# Reading an antibody interface, change by change

The target, a leucine-rich repeat domain-containing protein from Enterococcus: MNTELENILTSEIDPLVSTFITRVVEPENQTAIQIKDRNLERCLKEHFGLSENEPITDKHMESLIVLDVSNQEIADLSGMEHAKNIENFRFNNNRVSDLSPLGELPNIKIIGADSNQISSLETLKDCPFT

The starting binder, an antibody Fv: VH: QVQLQHSGGGLEQPGGSLRISCAASGFTIENYKMSWVRQAPGKGLQWVSTIWILIDRIHYADSVRGRFTVSRDTSKNMVYLQMNSLRVEDTALYYCVKDNYEDDFWGQGTLVTVSS VL: DIQMTQSPATLSVSPGETVTLSCRASQSVNSFLAWYRHKAGQAPMILVSGFLTRQSGAPARFSGSGYGTEFTLTITSLQSEDFAVYYCLQTRLPLNTFGQGTKVEVK

In silico complex, binder last:
């Protein structure tokens, strides 16, 4: 517990405030998500403000609404299947060939996939393209 | 309808403390980033802090780090900014912002004045 | 620590003119760039957001373009309400950062 939280817990805090702080700041259960492509992992950690040692979790991926990882030498979108709420996803000018991680994403509105190595769009037939 | 209701602004002395609040309605803050943005008199807009509630990540501008603390109460749908060790340059109109990349919403702002 | 630099600082123009405002980022922000109009006494109004899409409620005379480090906002046929301060905002890296603003004033 950092010094700021420690000071809050040891100060003369109203019991209701102390209860609220405990409930609000308690860690939520989170599952680490493996992002196999190192360039995609780097982009995601930058987007979330994570250090290299901090894991990307299912909550991080769930929080994504808009993501642009164009021009990043990405080949593998594995892990993006956890971005359940993503609406706009651009990965133009990469080396992606397999779109299966995107196939079950219910909220996709815009995909930017130009200049990749994609041979079939069957996975995305219900999604709008840019 | 989305609404952001501000409270807690006012006048303080340098070195003092003040807490400002933002009550949200029409959406659940837990699902969004909530931010504080300020504008000092005669100055441009400055992003002060952001809380990305779902992933429990908090970021501060360098000018306020260590002095300001953002917090939330999701059961009351409220966001707070605790401002300690206030300086004259913290005088500004403070906006609470629902930050959703493609679509944001700004409260009307609350004035914080720091002067001796 | 992405710095956003806007130019020009001030632009004096007549109603009905077309203007282009510039924003430069110190490092790539991809498409994570928004434009705001801020009139005195009002909350800032978002005009263009990520992917450079005009926002709902923003007049059609506003359009954004750019990618990476160089961005522009074009305002065709300036109206009286367009004499305001314009800000670019990067949203790629936390914490978001504004440019210093461009004041558009009547000649």
């Amino acid at each position: 517990m950092n010094t700021e939280l420690e000071n809050i817990l040891t100060s003369e805090i109203d019991p209701l405030v102390s209860t609220f702080i405990t409930r609000v700041v308690e860690p939520e259960n989170q599952t680490a998500i493996q992002i196999k492509d190192r360039n995609l992992e780097r982009c995601l950690k930058e987007h979330f403000g994570l250090s290299e040692n901090e894991p990307i979790t299912d909550k991080h991926m769930e929080s994504l609404i808009v993501l642009d990882v164009s021009n990043q030498e990405i080949a593998d979108l594995s892990g993006m299947e956890h971005a359940k709420n993503i609406e706009n996803f651009r990965f133009n000018n990469n080396r992606v060939s397999d779109l299966s991680p995107l196939g079950e994403l219910p909220n996709i509105k815009i995909i930017g996939a130009d200049s990749n190595q994609i041979s079939s769009l069957e996975t995305l037939k219900d999604c709008p393209f840019t | 309808q989305v609404q952001l209701q501000h409270s807690g602004g006012g006048l303080e002395q340098p070195g003092g403390s003040l807490r400002i609040s933002c009550a949200a309605s029409g959406f659940t803050i837990e699902n969004y980033k909530m931010s504080w943005v300020r504008q000092a008199p005669g100055k441009g807009l400055q992003w002060v802090s952001t809380i990305w509630i779902l992933i429990d990540r908090i970021h501060y501008a360098d000018s306020v780090r260590g002095r300001f603390t953002v917090s939330r109460d999701t059961s009351k749908n409220m966001v707070y900014l605790q401002m300690n060790s206030l300086r004259v340059e913290d005088t500004a109109l403070y906006y609470c912002v629902k930050d959703n990349y493609e679509d944001d919403f700004w409260g009307q702002g609350t004035l914080v004045t720091v002067s001796s | 620590d992405i710095q956003m630099t806007q130019s020009p600082a001030t632009l004096s123009v007549s109603p009905g003119e077309t203007v282009t405002l510039s924003c430069r980022a110190s490092q790539s922000v991809n498409s994570f760039l928004a434009w705001y109009r801020h009139k005195a006494g009002q909350a800032p109004m978002i005009l263009v957001s990520g992917f450079l899409t005009r926002q709902s409620g923003a007049p059609a005379r506003f359009s954004g373009s750019g990618y990476g480090t160089e961005f522009t906002l074009t305002i065709t046929s300036l109206q009286s309400e367009d004499f305001a301060v314009y800000y670019c905002l990067q949203t790629r890296l936390p914490l978001n950062t504004f440019g210093q603003g461009t004041k558009v004033e009547v000649k």

The site spans a helical region (Glu46 to Phe48, Lys59, His60, Ser63), strands (Val66 to Asp68, Asn88, Arg90) and nearby loops. The heavy chain's CDR-H2 faces the helices, while CDR-H3, CDR-L1 and CDR-L2 meet the strands.

Binder residues carry H: or L: for the heavy or light chain, and target residues have no prefix. Numbering is sequential along each chain. Every structure and outcome here is computed, not measured. Each variant is built on and compared with the baseline, the best design so far.

## 1. L:F32Y

L:Phe32, in CDR-L1, rests against His47, Val66, Leu67 and Asp68. Is predicted binding enhanced by L:F32Y?

Yes, enhanced, and this becomes the baseline. Tyrosine keeps those contacts and adds a hydrogen bond to the Asp68 backbone, which probably helps anchor the ring. Elsewhere, H:Ile55 reaches Phe48, and L:Phe51 reaches Asp68 and Phe89.

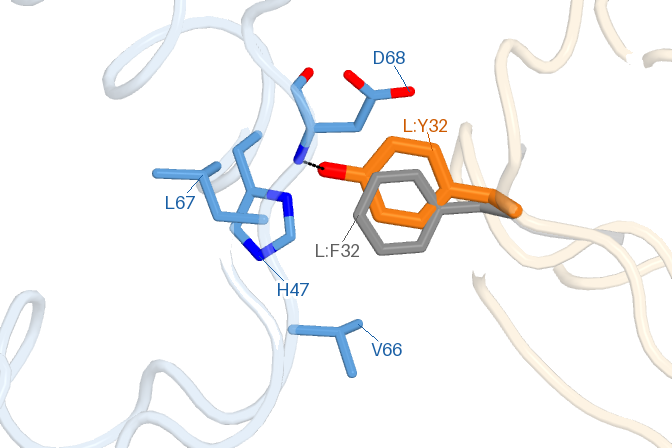
L:F32Y beside His47, Val66, Leu67 and Asp68, with the old side chain gray, the new one orange and target residues blue. These views use one predicted model apiece and draw its polar contacts as dashes; the discussion ignores those that don't recur across predictions.

## 2. L:Y32G

Say we engineer L:Y32G, removing that same ring from between His47 and Asp68. Gain, loss, or no real change in predicted binding?

A large loss. Glycine makes no lasting contact, and the newly gained Phe48 and Phe89 contacts vanish. With no side chain, it presumably leaves this patch unfilled.

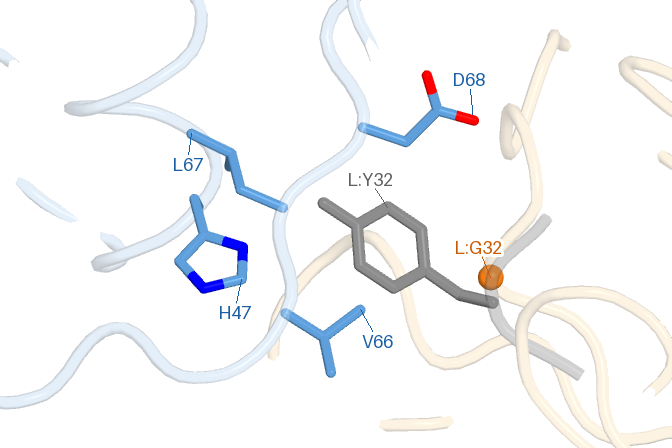
L:Y32G with His47, Val66, Leu67 and Asp68.

## 3. H:E102P/L:S31T/L:R92I

H:Glu102 in CDR-H3 hydrogen-bonds to Asn88, L:Ser31 does so to Asp68, and L:Arg92 in CDR-L3 forms a salt bridge with Glu46. How does H:E102P/L:S31T/L:R92I affect modelled recognition?

Recognition suffers badly, and the binder cannot be placed reliably. Proline and isoleucine cannot supply the old polar side-chain bonds, a plausible cause, though no change is tested alone.

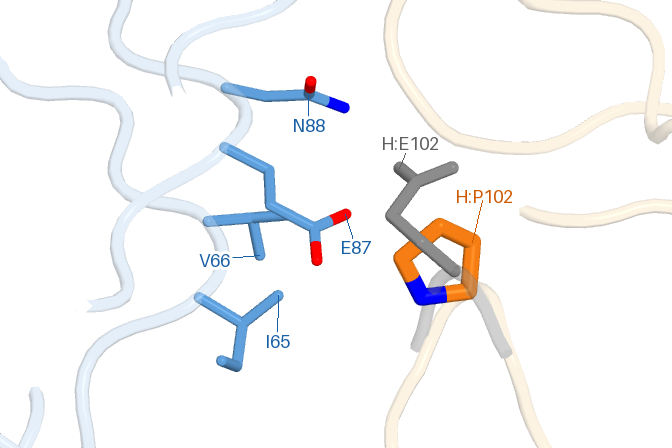
H:E102P, laid onto the earlier pose, with Ile65, Val66, Glu87 and Asn88.

## 4. H:I55Q/L:F51Y/L:T53F

H:Ile55 lies against Phe48, Lys59 and His60. In CDR-L2, L:Phe51 covers Leu67, Asp68 and Asn88 to Arg90, while L:Thr53 grazes Ile110. Does H:I55Q/L:F51Y/L:T53F tighten or loosen the modelled complex?

It loosens it greatly, leaving no dependable arrangement. A polar glutamine beside Phe48 or extra bulk in CDR-L2 could be responsible.

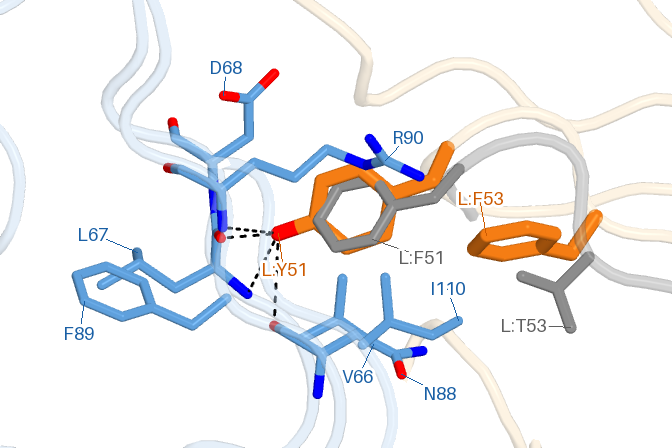
L:F51Y and L:T53F with Val66 to Asp68, Asn88 to Arg90, and Ile110.

## 5. H:L54F/H:N100G/L:Y32S

H:Leu54 touches Lys59, Glu62 and Ser63, H:Asn100 brushes Ile65, and L:Tyr32 spans His47 and Val66 to Asp68. Does H:L54F/H:N100G/L:Y32S give better predicted affinity than the baseline?

No, poorer. H:Phe54 keeps the leucine's partners and adds a backbone hydrogen bond to Lys59, but neither H:Gly100 nor L:Ser32 holds the target. The missing tyrosine is the likeliest cause, given variant 2.

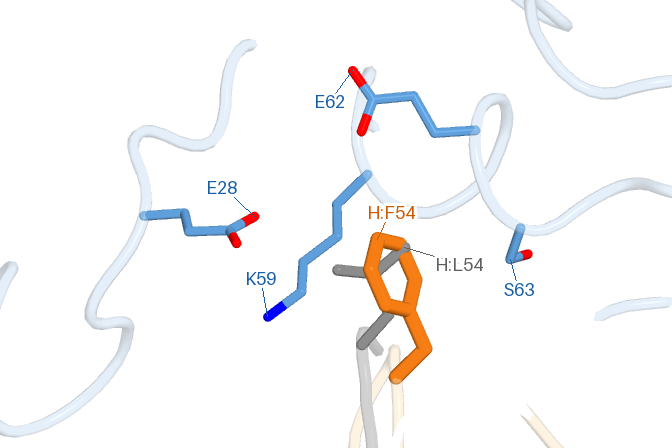
H:L54F with Glu28, Lys59, Glu62 and Ser63.

## 6. H:W52T

H:Trp52, in CDR-H2, sits against Phe48 and Ser63. How would H:W52T change the predicted interaction?

It would weaken it severely, with no credible placement remaining. This lone change marks the tryptophan as important, probably because threonine is too small to replace its broad aromatic face.

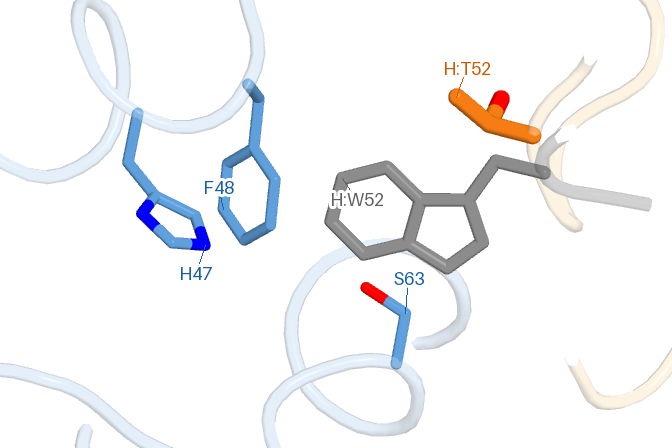
H:W52T with His47, Phe48 and Ser63.

## 7. H:L54I/H:Y101F/L:F51W

H:Leu54 meets Lys59, Glu62 and Ser63, H:Tyr101 meets Val66, and L:Phe51 lies across the strands. Is computed binding enhanced by H:L54I/H:Y101F/L:F51W?

No, it is essentially unaltered, and the baseline stays. H:Ile54 keeps only Ser63, H:Phe101 keeps Val66, and L:Trp51 has no stable partner. The contacts do not explain why these losses cost so little.

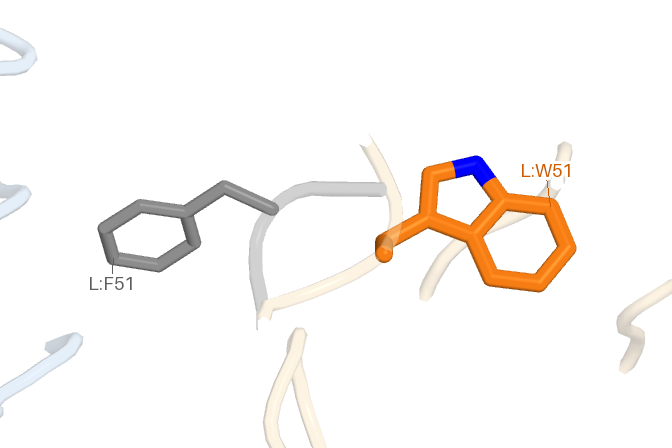
L:F51W, with the old binder laid onto the new pose and no target residue near enough to draw.

## 8. H:E102Q/L:Y32K/L:G50Y

H:Glu102 bonds to Asn88, L:Tyr32 to the Asp68 backbone, and L:Gly50 just reaches Asn88. Suppose we make H:E102Q/L:Y32K/L:G50Y. Gain, loss, or no real change in the model?

A large loss, with the binder's position left uncertain. Lysine might seem suited to acidic Asp68, but it lacks the flat ring. Crowding from L:Tyr50 is another possible cause.

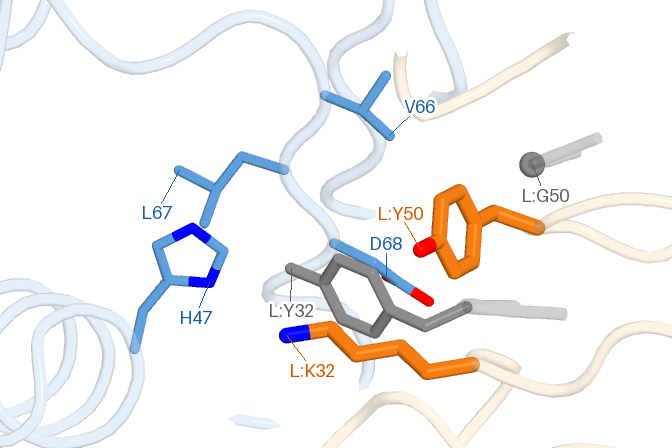
L:Y32K and L:G50Y with His47, Val66, Leu67 and Asp68.

## 9. H:E102Y/L:N30L/L:L93G

H:Glu102 hydrogen-bonds to Asn88, L:Asn30 leans on Asp68, and L:Leu93 touches Glu46. What does H:E102Y/L:N30L/L:L93G do to predicted recognition?

Recognition improves, and all three changes enter the baseline. H:Tyr102 lies against Val66 and Glu87 and hydrogen-bonds to the latter. L:Leu30 still meets Asp68, while L:Gly93 lets go of Glu46. Replacing an acid near Glu87 with a hydrogen-bond donor plausibly helps, although its share is not isolated.

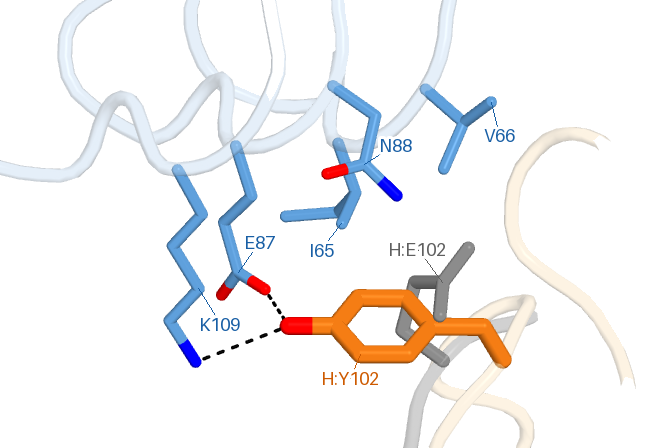
H:E102Y with Ile65, Val66, Glu87, Asn88 and Lys109.

## 10. H:W52T/L:L30Y/L:Y32M

H:Trp52 contacts Phe48 and Ser63, L:Leu30 contacts Asp68, and L:Tyr32 now lies against Val66 and Asp68. Does H:W52T/L:L30Y/L:Y32M tighten or loosen the computed complex?

It loosens it drastically, and no trustworthy structure emerges. H:W52T did as much alone on an earlier baseline, so we learn little about the light-chain changes.

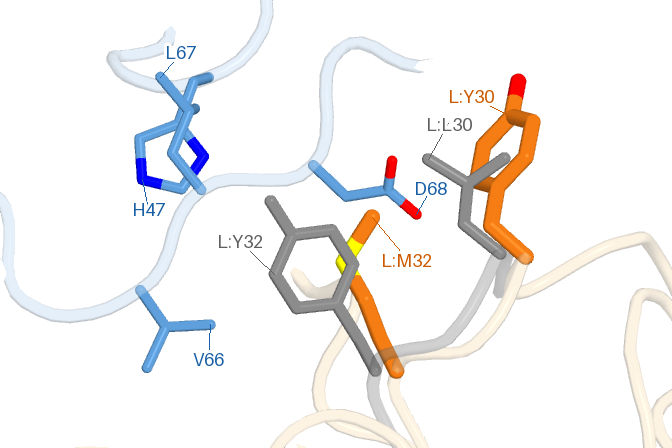
L:Y32M and L:L30Y, laid onto the earlier pose, with His47, Val66, Leu67 and Asp68.

## 11. H:R57Y/H:Y102F/L:S31N

H:Arg57 forms a salt bridge with Glu54 and bonds to the Gly49 backbone. H:Tyr102 bonds to Glu87, and L:Ser31 to Asp68. Does H:R57Y/H:Y102F/L:S31N beat the baseline's predicted affinity?

No, it is far poorer, and the binder shifts. H:Tyr57 bonds to His60 instead, and H:Phe102 keeps only Val66. L:Asn31 still bonds to Asp68, but L:Tyr32 loses Val66. Giving up the links to Glu54 and Glu87 probably contributes.

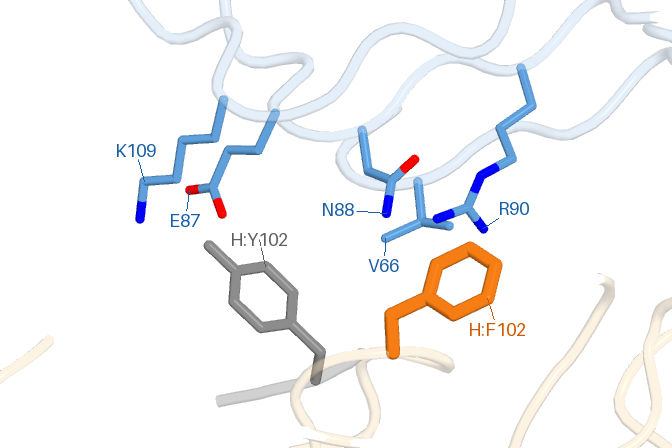
H:Y102F with Val66, Glu87, Asn88, Arg90 and Lys109.

## 12. H:L54G/L:S31T/L:F51R

H:Leu54 rests on Lys59, Glu62 and Ser63, L:Ser31 bonds to Asp68, and L:Phe51 stretches from Val66 to Arg90. How would H:L54G/L:S31T/L:F51R change the modelled interaction?

It would weaken it sharply, yielding no convincing complex. Arginine may be repelled by Arg90, and branched threonine may crowd Asp68. The lost leucine could matter too.

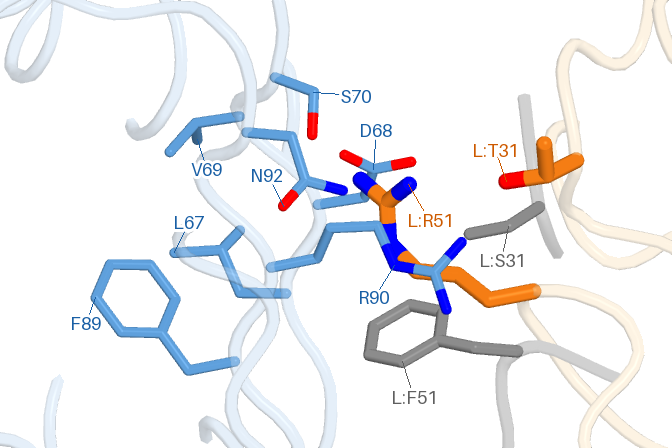
L:F51R and L:S31T, laid onto the earlier pose, with Leu67 to Ser70, Phe89, Arg90 and Asn92.

## 13. H:N31Y/H:Y101W/L:Y32F

H:Asn31, in CDR-H1, has no regular partner. H:Tyr101 touches Ile65 and Val66, and L:Tyr32 touches Val66 and bonds to Asp68. Is predicted binding enhanced by H:N31Y/H:Y101W/L:Y32F?

No, diminished. H:Tyr31 only skims Glu62 and Asn85, H:Trp101 moves to His47, and L:Phe32 loses its hold. Phenylalanine made contacts here in the starting design, so the larger tryptophan may be displacing it, compounding the loss of the hydroxyl.

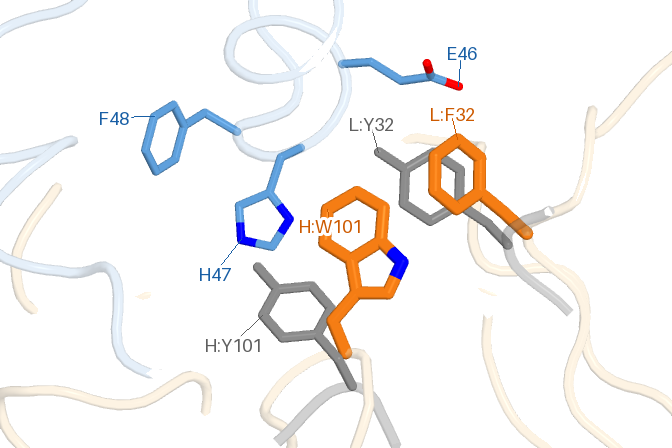
L:Y32F and H:Y101W with Glu46, His47 and Phe48, the old binder laid onto the new pose.

## 14. H:L54I/L:S31A/L:F51Y

H:Leu54 again meets Lys59, Glu62 and Ser63, L:Ser31 bonds to Asp68, and L:Phe51 covers the strands. Say we introduce H:L54I/L:S31A/L:F51Y. Gain, loss, or no real change in expected binding?

A loss. L:Tyr51 adds hydrogen bonds to the Leu67 and Asp68 backbone, but H:Ile54 and L:Ala31 make only glancing contact, and L:Tyr32 loses Val66. The new bonds apparently cannot offset the poorer fit around them.

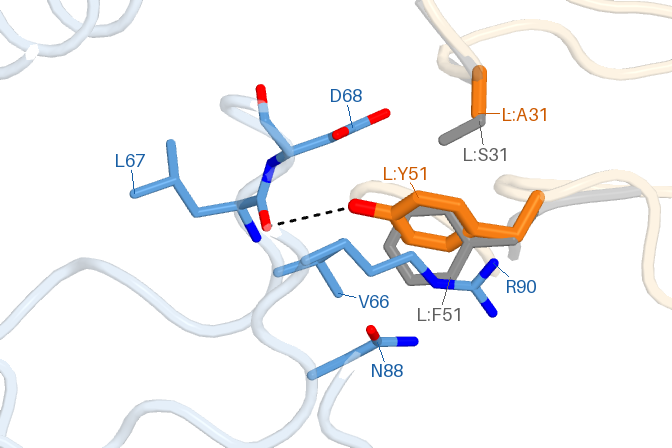
L:F51Y and L:S31A with Val66 to Asp68, Asn88 and Arg90, the old binder laid onto the new pose.

## 15. H:L54F/H:Y102W/L:L30I

H:Leu54 lies along the helix at Lys59 to Ser63, H:Tyr102 against Val66 and Glu87, and L:Leu30 against Asp68. How well is the target recognised in the model after H:L54F/H:Y102W/L:L30I?

Recognition suffers greatly. Yet all three positions keep their partners, and H:Trp102 bonds to Glu87 and also reaches Asn88. L:Tyr32 slips off Val66, but the contacts do not explain so large a drop.

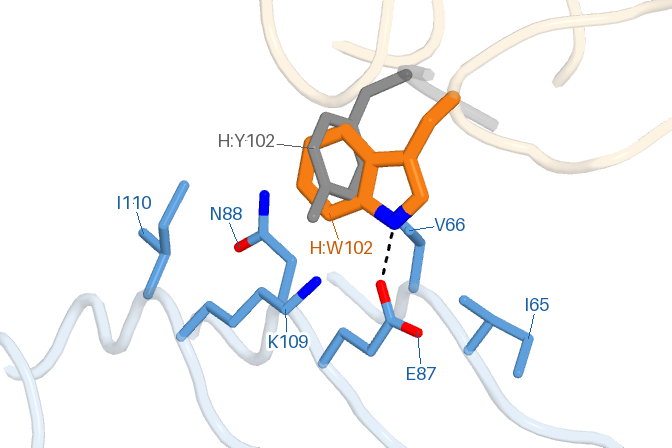
H:Y102W with Ile65, Val66, Glu87, Asn88, Lys109 and Ile110.

## 16. L:S31G/L:T53S/L:Q55A

L:Ser31 hydrogen-bonds to Asp68, L:Thr53 touches Ile110, and L:Gln55 makes no sustained contact. Does L:S31G/L:T53S/L:Q55A tighten or loosen the modelled complex?

It tightens it greatly, and all three changes join the baseline. L:Gly31 bonds to Asp68 through its backbone, while L:Ser53 and L:Ala55 stay clear of the target. H:Arg57 gains Leu50, and H:His59 and L:Pro94 gain Gly49, though H:Leu54 loses Lys59 and Glu62, and H:Tyr101 loses Val66. Smaller side chains may let the binder settle better, but the credit cannot be divided.

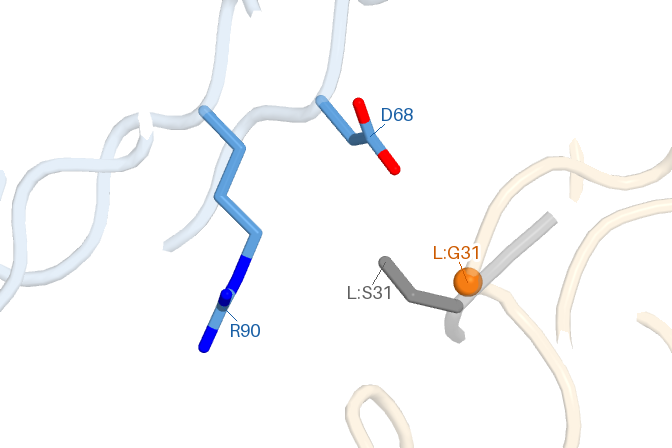
L:S31G with Asp68 and Arg90.

## 17. H:R57Y/H:Y101F/L:L30R

H:Arg57 holds Gly49, Leu50 and Glu54, H:Tyr101 touches Ile65, and L:Leu30 touches Asp68. Does H:R57Y/H:Y101F/L:L30R give better predicted affinity than the baseline?

No, far poorer. The binder shifts, H:Tyr57 turns to Phe48 and His60, and H:His59 and L:Pro94 leave Gly49. H:Phe101 merely brushes Val66, while L:Arg30 bonds to the Asp68 backbone. As in variant 11, losing the Glu54 salt bridge is a likely cause.

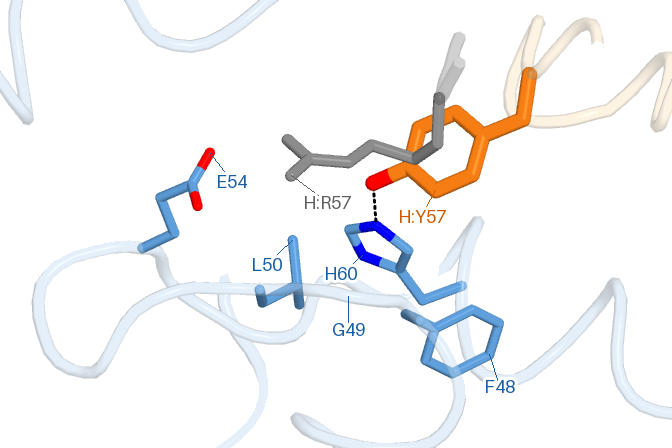
H:R57Y with Phe48, Gly49, Leu50, Glu54 and His60.

## The resulting design

Variant 16 is the overall best, with a confidently modelled interface and far better predicted binding than the start. It carries H:E102Y and L:N30L/L:S31G/L:F32Y/L:T53S/L:Q55A/L:L93G.

Its sequence: VH: QVQLQHSGGGLEQPGGSLRISCAASGFTIENYKMSWVRQAPGKGLQWVSTIWILIDRIHYADSVRGRFTVSRDTSKNMVYLQMNSLRVEDTALYYCVKDNYYDDFWGQGTLVTVSS VL: DIQMTQSPATLSVSPGETVTLSCRASQSVLGYLAWYRHKAGQAPMILVSGFLSRASGAPARFSGSGYGTEFTLTITSLQSEDFAVYYCLQTRGPLNTFGQGTKVEVK

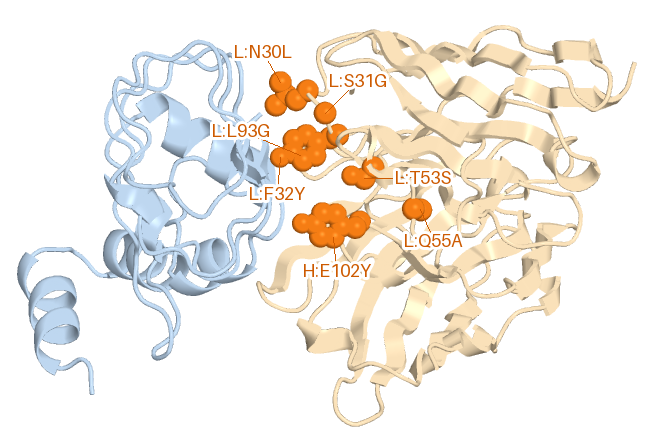
The whole final complex, with the target pale blue, the binder pale orange and side chains that differ from the start as orange spheres.

## What this target wants

The predictions most clearly favor two aromatic anchors, each tested alone: H:Trp52 against His47, Phe48 and Ser63, and L:Tyr32 against His47 and Asp68, where it bonds to the backbone.

Evidence from combined changes also favors positively charged H:Arg57 opposite Glu54, and H:Tyr102 covering Ile65 and Val66 while bonding to Glu87. Around Asp68, the best model has compact L:Gly31, nonpolar L:Leu30 and a hydrogen bond from framework L:Tyr67. It retains H:Ile55 against Phe48, L:Phe51 across the strands and the salt bridge from L:Arg92 to Glu46.

The predictions disfavor shrinking either anchor and, less certainly, replacing H:Arg57, branching at L:31 or placing a positive charge near Arg90. They also give little reason to add bulk just for extra contacts, since the largest predicted gain comes from making side chains smaller.